A nanobody against lachrymatory-factor synthase

The surface we are looking at is a stretch of beta strands, with their adjoining loops, on a commelinid lachrymatory-factor synthase. It mixes small hydrophobic side chains and aromatic rings with acidic and basic groups. Our binder, a nanobody, covers it with its three CDR loops and part of its framework.

Here is the target: MEQWEGKASAKLPTTKADEAWSLLSSFCSLHLWLPGLVETCRKIAGAEGQPGCVRYCASPPGDDGKPVIWAYEELLAFDPARRCFEYEVADNNIGLKRYVATFKVLLPPSNGEGGCQLEWSFHCDPVSGWTEDSLAAFLQTGIDAMAKKVEEAPKVPLYMI

And here is the starting nanobody: DVQLQESGGGLVQAGGSLRLSCAASGSVTFNKFAGWWRQAPGKEREFVARISEDGKIQLADSVKGRFTISIDSAENTLALQMNRLKPEDTAVYYCFALDGGPYWGQGTQVTVSS

Folding the sequences together gives this model.
Amino acid sequence: MEQWEGKASAKLPTTKADEAWSLLSSFCSLHLWLPGLVETCRKIAGAEGQPGCVRYCASPPGDDGKPVIWAYEELLAFDPARRCFEYEVADNNIGLKRYVATFKVLLPPSNGEGGCQLEWSFHCDPVSGWTEDSLAAFLQTGIDAMAKKVEEAPKVPLYMI
Amino acid sequence: DVQLQESGGGLVQAGGSLRLSCAASGSVTFNKFAGWWRQAPGKEREFVARISEDGKIQLADSVKGRFTISIDSAENTLALQMNRLKPEDTAVYYCFALDGGPYWGQGTQVTVSS
Repeated sequence: MEQWEGKASAKLPTTKADEAWSLLSSFCSLHLWLPGLVETCRKIAGAEGQPGCVRYCASPPGDDGKPVIWAYEELLAFDPARRCFEYEVADNNIGLKRYVATFKVLLPPSNGEGGCQLEWSFHCDPVSGWTEDSLAAFLQTGIDAMAKKVEEAPKVPLYMI
Repeated sequence: DVQLQESGGGLVQAGGSLRLSCAASGSVTFNKFAGWWRQAPGKEREFVARISEDGKIQLADSVKGRFTISIDSAENTLALQMNRLKPEDTAVYYCFALDGGPYWGQGTQVTVSS
């Protein structure tokens, strides 16, 4: 069965790459950067920044009081020098199978002053009830919200964190 | 309620072997995501080995070539074969599974003497 692929990207006009990485590389803090989409993010196993770290992510509750979407995700690789990490969905309620994602913070695509670019990509088996395009659009919605939240965050020098 | 139960821990001399087993009860299975973490005194719980739904195995670097993880679906058990044990392998070993939510065992002590 041929896998789906998708990629989403967003620009951060003023937040520098190292600053964005310092905020977004905290694997178990995703809820801080996706309010309204991810209500809960908790460490379940392992240690931050180490392969084998497992996080739980859940959306806000639906009408029955339960999360509409939830997933347990395992960190596979963590590369601070390249500002990149890779993770896999270990369990979830939307039918994701063999879902592997990569998150990167990149230097700006041109010689622009300040700023950086976020990139979020995946591959997975086809998902019942979705299309390749609708799943990619869902990720794009998430990365756009994340970029906005990071740009709104107070700027503190990294050495003071 | 305890839904995962470890067994097979104990005291062993360096260079020896132990086989840990974890039995699942109720509706819990090891078919989605299952593995072993361990915790030495004064340290954080660290990853040892896991097997994912597609059968892919990942081992911590410190145990590669010495430990083997497997599932017996008929017995609904998860196993960790530990060979060439070293004193630094001394820890409480925890069985872990994801099957609609996280399940942890109570832990089994492994002590490796020199």

Numbering runs sequentially along each chain and follows no antibody scheme. Every structure and outcome here reflects how a prediction model sees the interface, and none is a laboratory measurement. Each mutant is made from the best nanobody so far, the incumbent, and compared with it.

1. We begin with L98W+P102R in CDR3. L98 rests against target Y72, and P102 against target I44 and Y72. Predicted affinity decreases sharply, and the model cannot place the mutant reliably. Extra bulk or a new charge may disturb this hydrophobic patch, but we cannot separate the two.

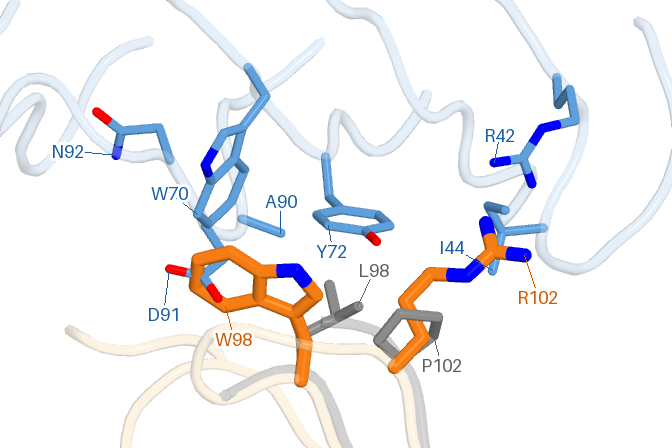
L98W+P102R laid onto the earlier pose near target I44, Y72 and D91, with old side chains gray, new ones orange and target residues blue. In every panel, a dashed line is a polar contact in that particular model; the text counts only contacts that most of the models share.

2. Next is D54Y+L98I. In CDR2, D54 touches target R98 and lies near the similarly charged target E88, while L98 meets target Y72. The predicted effect is positive, and this becomes the incumbent. Y54 lies against target K97 and R98, and I98 reaches target D91 as well as Y72. Elsewhere, binder F96 picks up target A45, binder D99 approaches the like charge of target D91, and binder E53 loses its salt bridge to target K97. Better packing may outweigh those costs, though neither substitution can claim the credit alone.

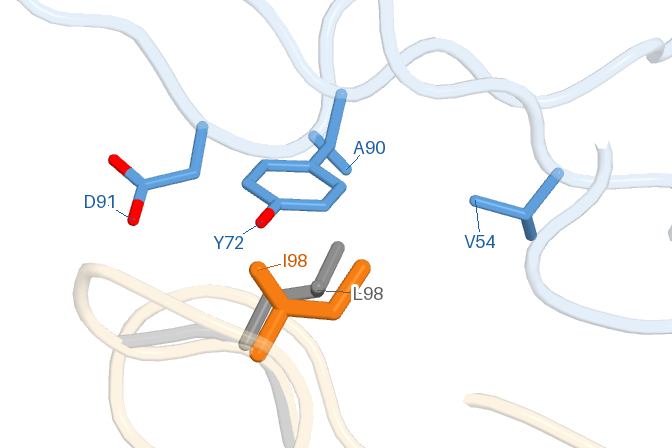
L98I beside target V54, Y72, A90 and D91.

3. Now consider F33W+I98P. F33, in CDR1, sits on target V54, E74 and A90, and I98 on target Y72 and D91. The mutant scores far below the incumbent, with no dependable binding geometry. Tryptophan needs more room and proline constrains the backbone, so either could be responsible.

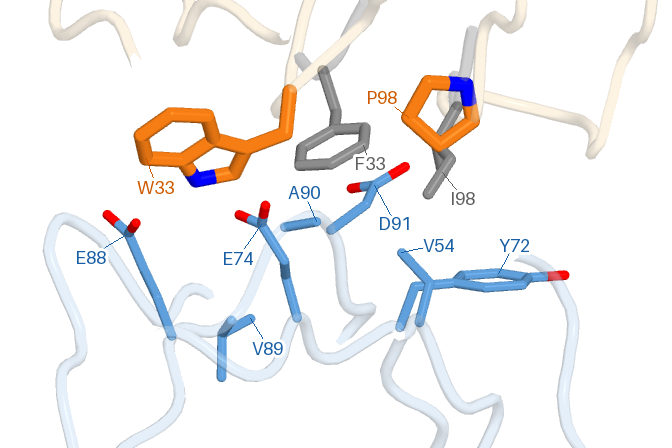
F33W+I98P laid onto the earlier pose, with target V54, Y72, E74 and D91.

4. I98M changes only the isoleucine that touches target Y72 and D91. By the model, this mutant is much less likely to bind, and its placement is uncertain. Since leucine and isoleucine are both accommodated, the site may prefer their branched shapes to a longer, flexible chain.

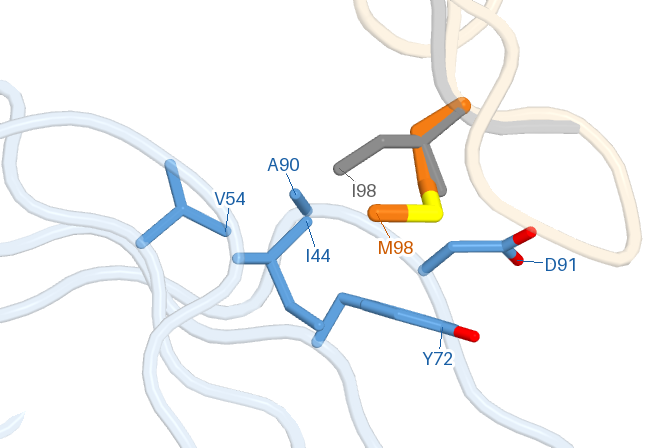
I98M laid onto the earlier pose near target Y72, A90 and D91.

5. F96Y adds a hydroxyl to the CDR3 ring that contacts target I44 and A45. The predicted effect is strongly negative, and no convincing complex emerges. One plausible reason is the cost of burying a polar group against nonpolar side chains.

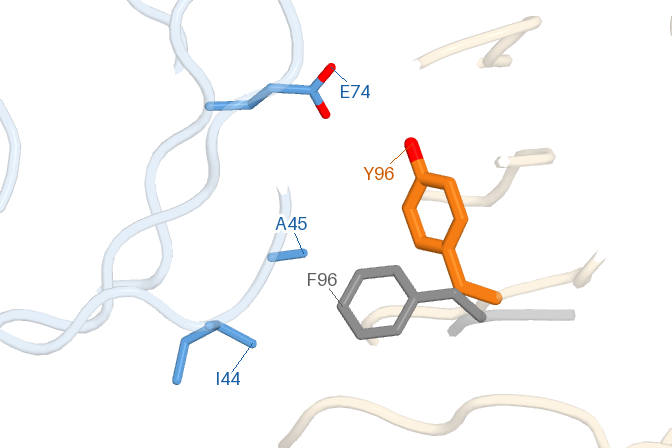
F96Y with target I44, A45 and E74.

6. K56Y+G100M alters two loops. K56 in CDR2 only grazes target E88, while G100 in CDR3 makes a backbone hydrogen bond to target D91. The pair is expected to hurt badly, and the model settles on no clear pose. Losing glycine might strain the backbone that makes this bond, but K56Y could also contribute.

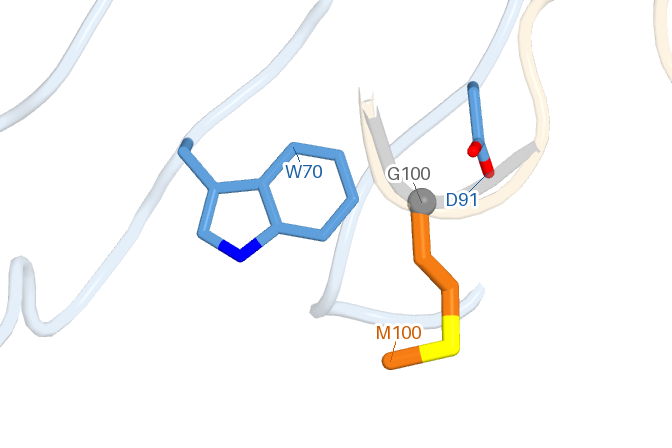
G100M near target W70 and D91.

7. F33W on its own enlarges the ring lying on target V54, E74 and A90. Predicted affinity decreases steeply. W33 hydrogen-bonds to target E74 and contacts E88 and A90 there, but no longer touches target V54. The larger ring probably fits less well, and a new hydrogen bond does not compensate.

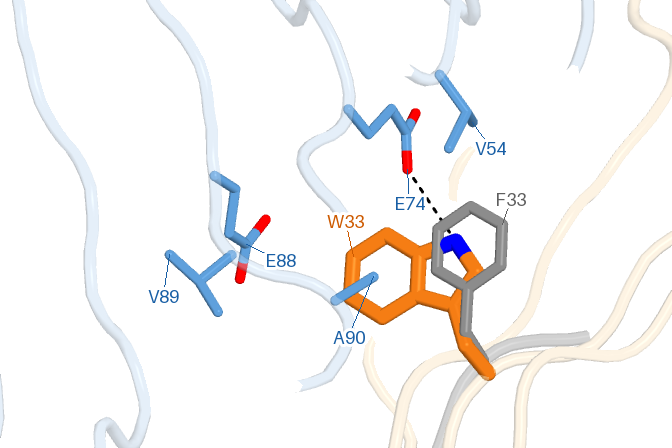
F33W among target V54, E74, E88 and A90.

8. In R50Y+I98V, CDR2's R50 starts out salt-bridged to target E74 and E88, and I98 leans on target Y72 and D91. The mutant scores far below the incumbent and cannot be positioned with confidence. Lost charge pairing is a likely cause, although the shorter valine may also loosen the packing.

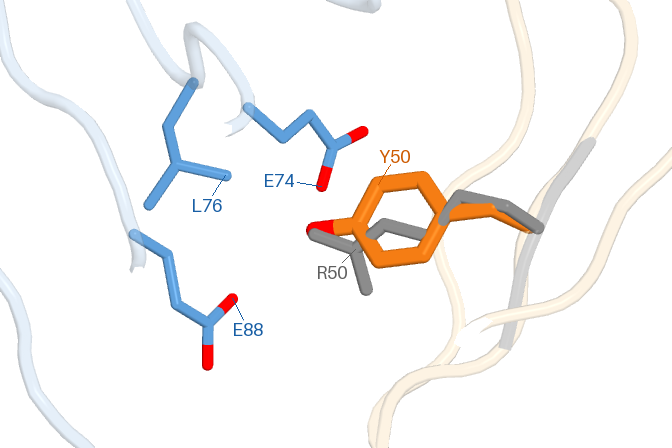
R50Y laid onto the earlier pose by target E74, L76 and E88.

9. G101Q adds a side chain at a CDR3 position that just brushes target Y72. Predicted affinity increases greatly, and we carry the substitution forward. Yet Q101 also makes only glancing contact with that tyrosine, so the contacts do not explain the gain. Perhaps replacing glycine steadies the loop.

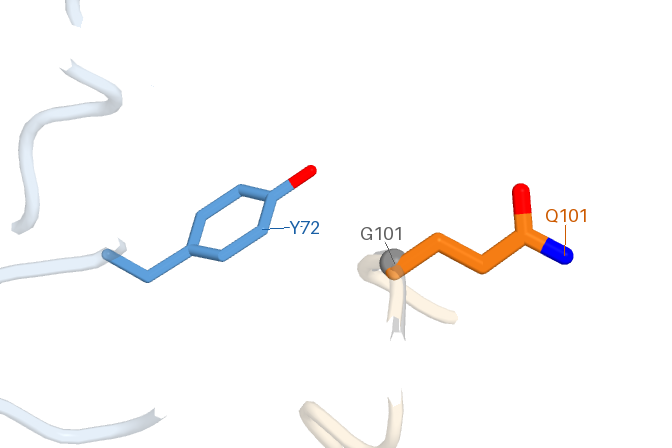
G101Q next to target Y72.

10. R50Y by itself replaces the arginine paired with target E74 and E88. The predicted effect is strongly negative, leaving no trustworthy pose. This time the substitution is isolated, which supports the inference that these acidic residues need a positive partner that tyrosine cannot supply.

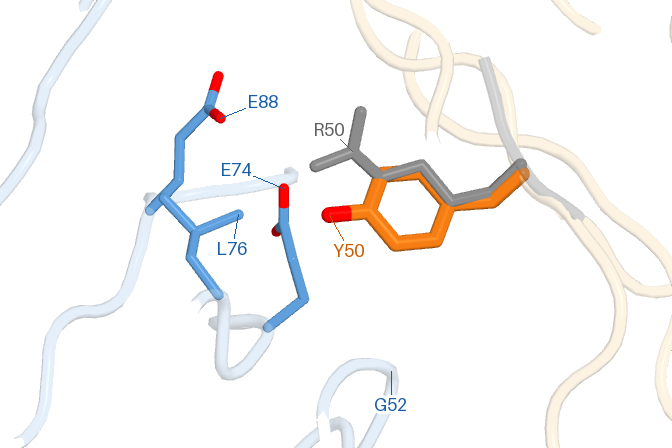
R50Y with target G52, E74, L76 and E88.

11. Q58R changes a CDR2 glutamine that hydrogen-bonds to the backbone of target L76. The mutant scores above the incumbent and replaces it. R58 keeps the bond and also presses against that leucine, while E44 in the binder's framework gains a salt bridge to target K43. The longer side chain seems to add packing without sacrificing the polar contact.

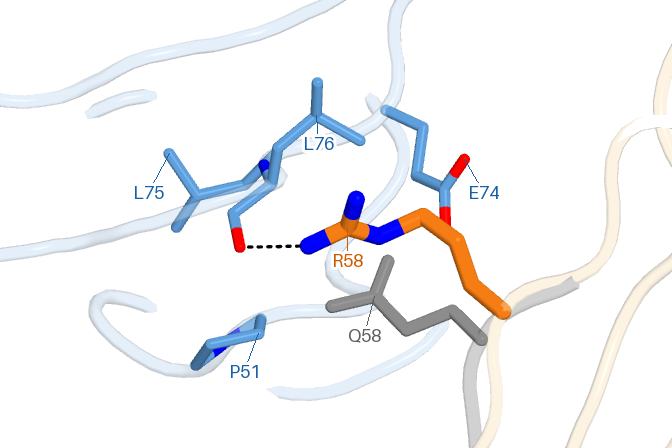
Q58R near target P51, E74 and L76.

12. E53R reverses the charge of a CDR2 residue that currently has no consistent target contact. By the model, the mutant is far less likely to bind, even though R53 forms a salt bridge with target D91. The contacts leave this unexplained, but competition with binder K32, which already pairs with that aspartate, is possible.

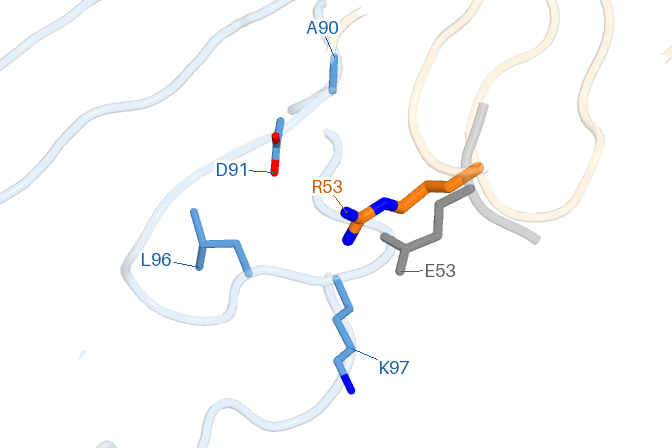
E53R beside target D91, L96 and K97.

13. F33D+F96V replaces two rings, F33 on target V54, E74 and A90, and F96 on target I44 and A45. Predicted affinity decreases drastically, and no reliable arrangement is found. Both substitutions remove hydrophobic surface, and the aspartate may also repel target E74, but their shares of the loss are unknown.

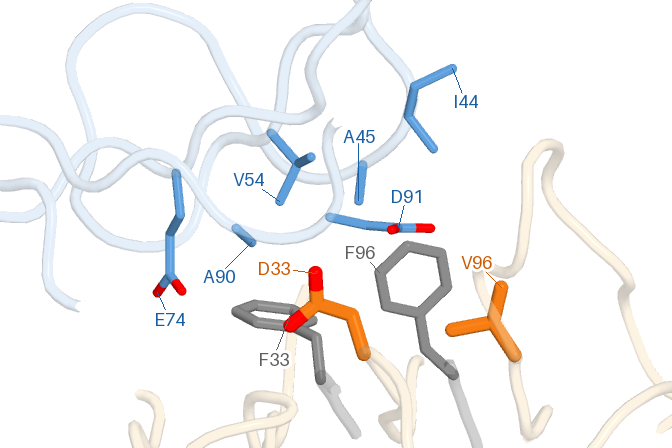
F33D+F96V with target I44, A45, V54, E74 and A90.

14. F33Y+S52N changes the ring on target V54, E74 and A90, along with a CDR2 serine that scarcely reaches target E88. The pair is expected to help, and both join the incumbent. Y33 keeps its neighbors and hydrogen-bonds to target E74, while N52 hydrogen-bonds to target E88. Binder Y54 gains a hydrogen bond to the backbone of target R98, and binder R58 a salt bridge to target E74. Meanwhile, binder K56 loses a salt bridge to target E88, and binder F96 leaves target A45. The richer polar network probably accounts for the gain, which belongs to the pair.

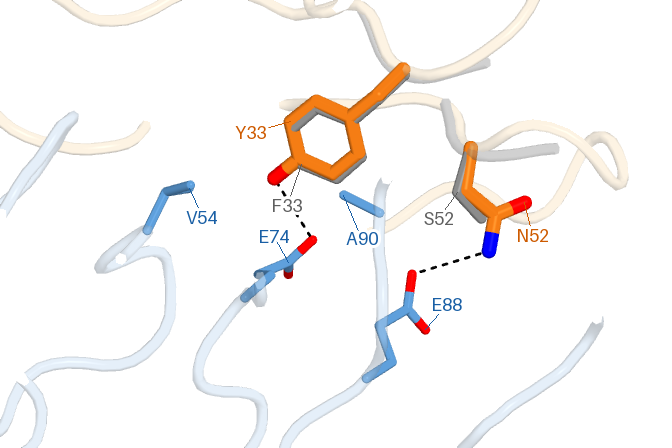
F33Y+S52N facing target V54, E74, E88 and A90.

15. Y54E replaces the tyrosine that lies along target K97 and R98 and bonds to the latter's backbone. Predicted affinity is essentially unchanged, so the incumbent stays. E54 retains the hydrogen bond and packing with target R98 but loses target K97. Apparently this position can do without a ring and can tolerate a negative charge.

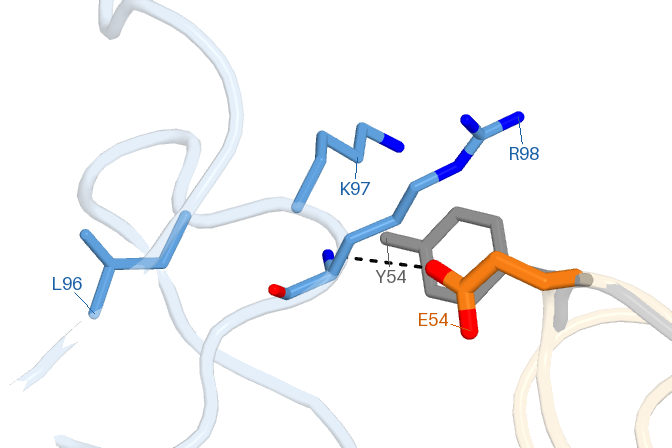
Y54E alongside target L96, K97 and R98.

16. K32E+R50Y changes CDR1's K32, salt-bridged to target D91, and R50, salt-bridged to target E74 and E88. The mutant scores far below the incumbent, with no credible placement. Glutamate could repel target D91, but R50Y alone is already very damaging in the model, so the cost of K32E remains unknown.

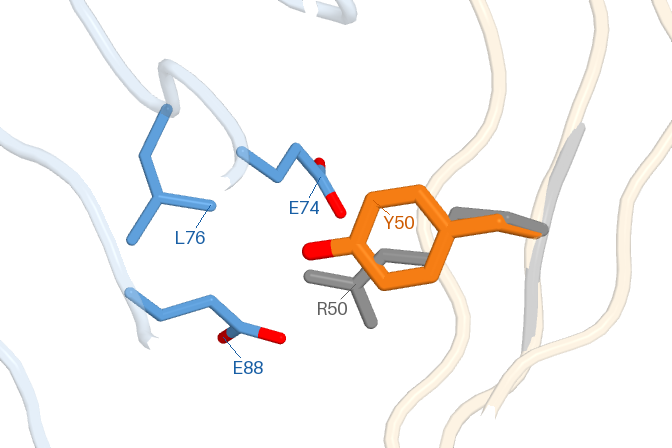
R50Y laid onto the earlier pose near target E74, L76 and E88.

The best design overall is mutant 14, which carries F33Y+S52N+D54Y+Q58R+L98I+G101Q. Its predicted affinity is far above that of the start, and its interface is modelled with confidence.

Here is its sequence: DVQLQESGGGLVQAGGSLRLSCAASGSVTFNKYAGWWRQAPGKEREFVARINEYGKIRLADSVKGRFTISIDSAENTLALQMNRLKPEDTAVYYCFAIDGQPYWGQGTQVTVSS

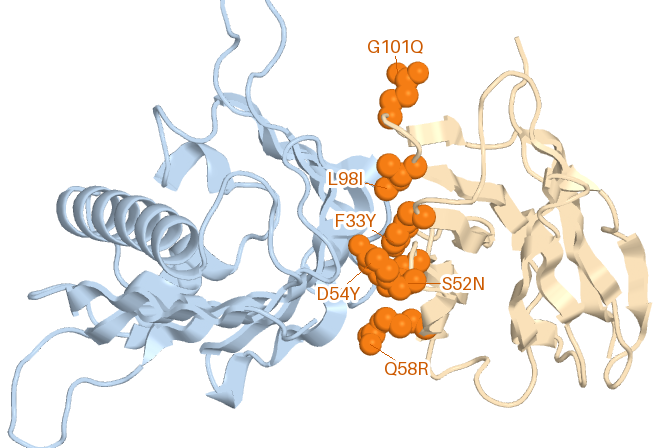
The whole final complex, with the target pale blue, the binder pale orange and side chains that differ from the start as orange spheres.

So what does this target want? The predictions favor positive and hydrogen-bonding side chains facing its acidic residues. Binder R50 pairs with target E74 and E88, supported by binder Y33, N52 and R58, while binder K32 and the backbone of G100 engage target D91.

They also favor closely fitted hydrophobic packing: binder F96, I98 and P102 across target I44 and Y72, and a single aromatic ring at binder position 33 over target V54 and A90. Framework residues W37, F47 and W104 cover target A45 and G52, though no mutant tests them. In the binder, glutamine is strongly preferred to glycine at 101 despite little contact, and position 54 accepts tyrosine or glutamate.

The substitutions to avoid, by the model, are R50Y, F33W, F96Y, I98M and E53R. On this surface, even a conservative change can be costly, and a new hydrogen bond or salt bridge does not guarantee higher predicted affinity.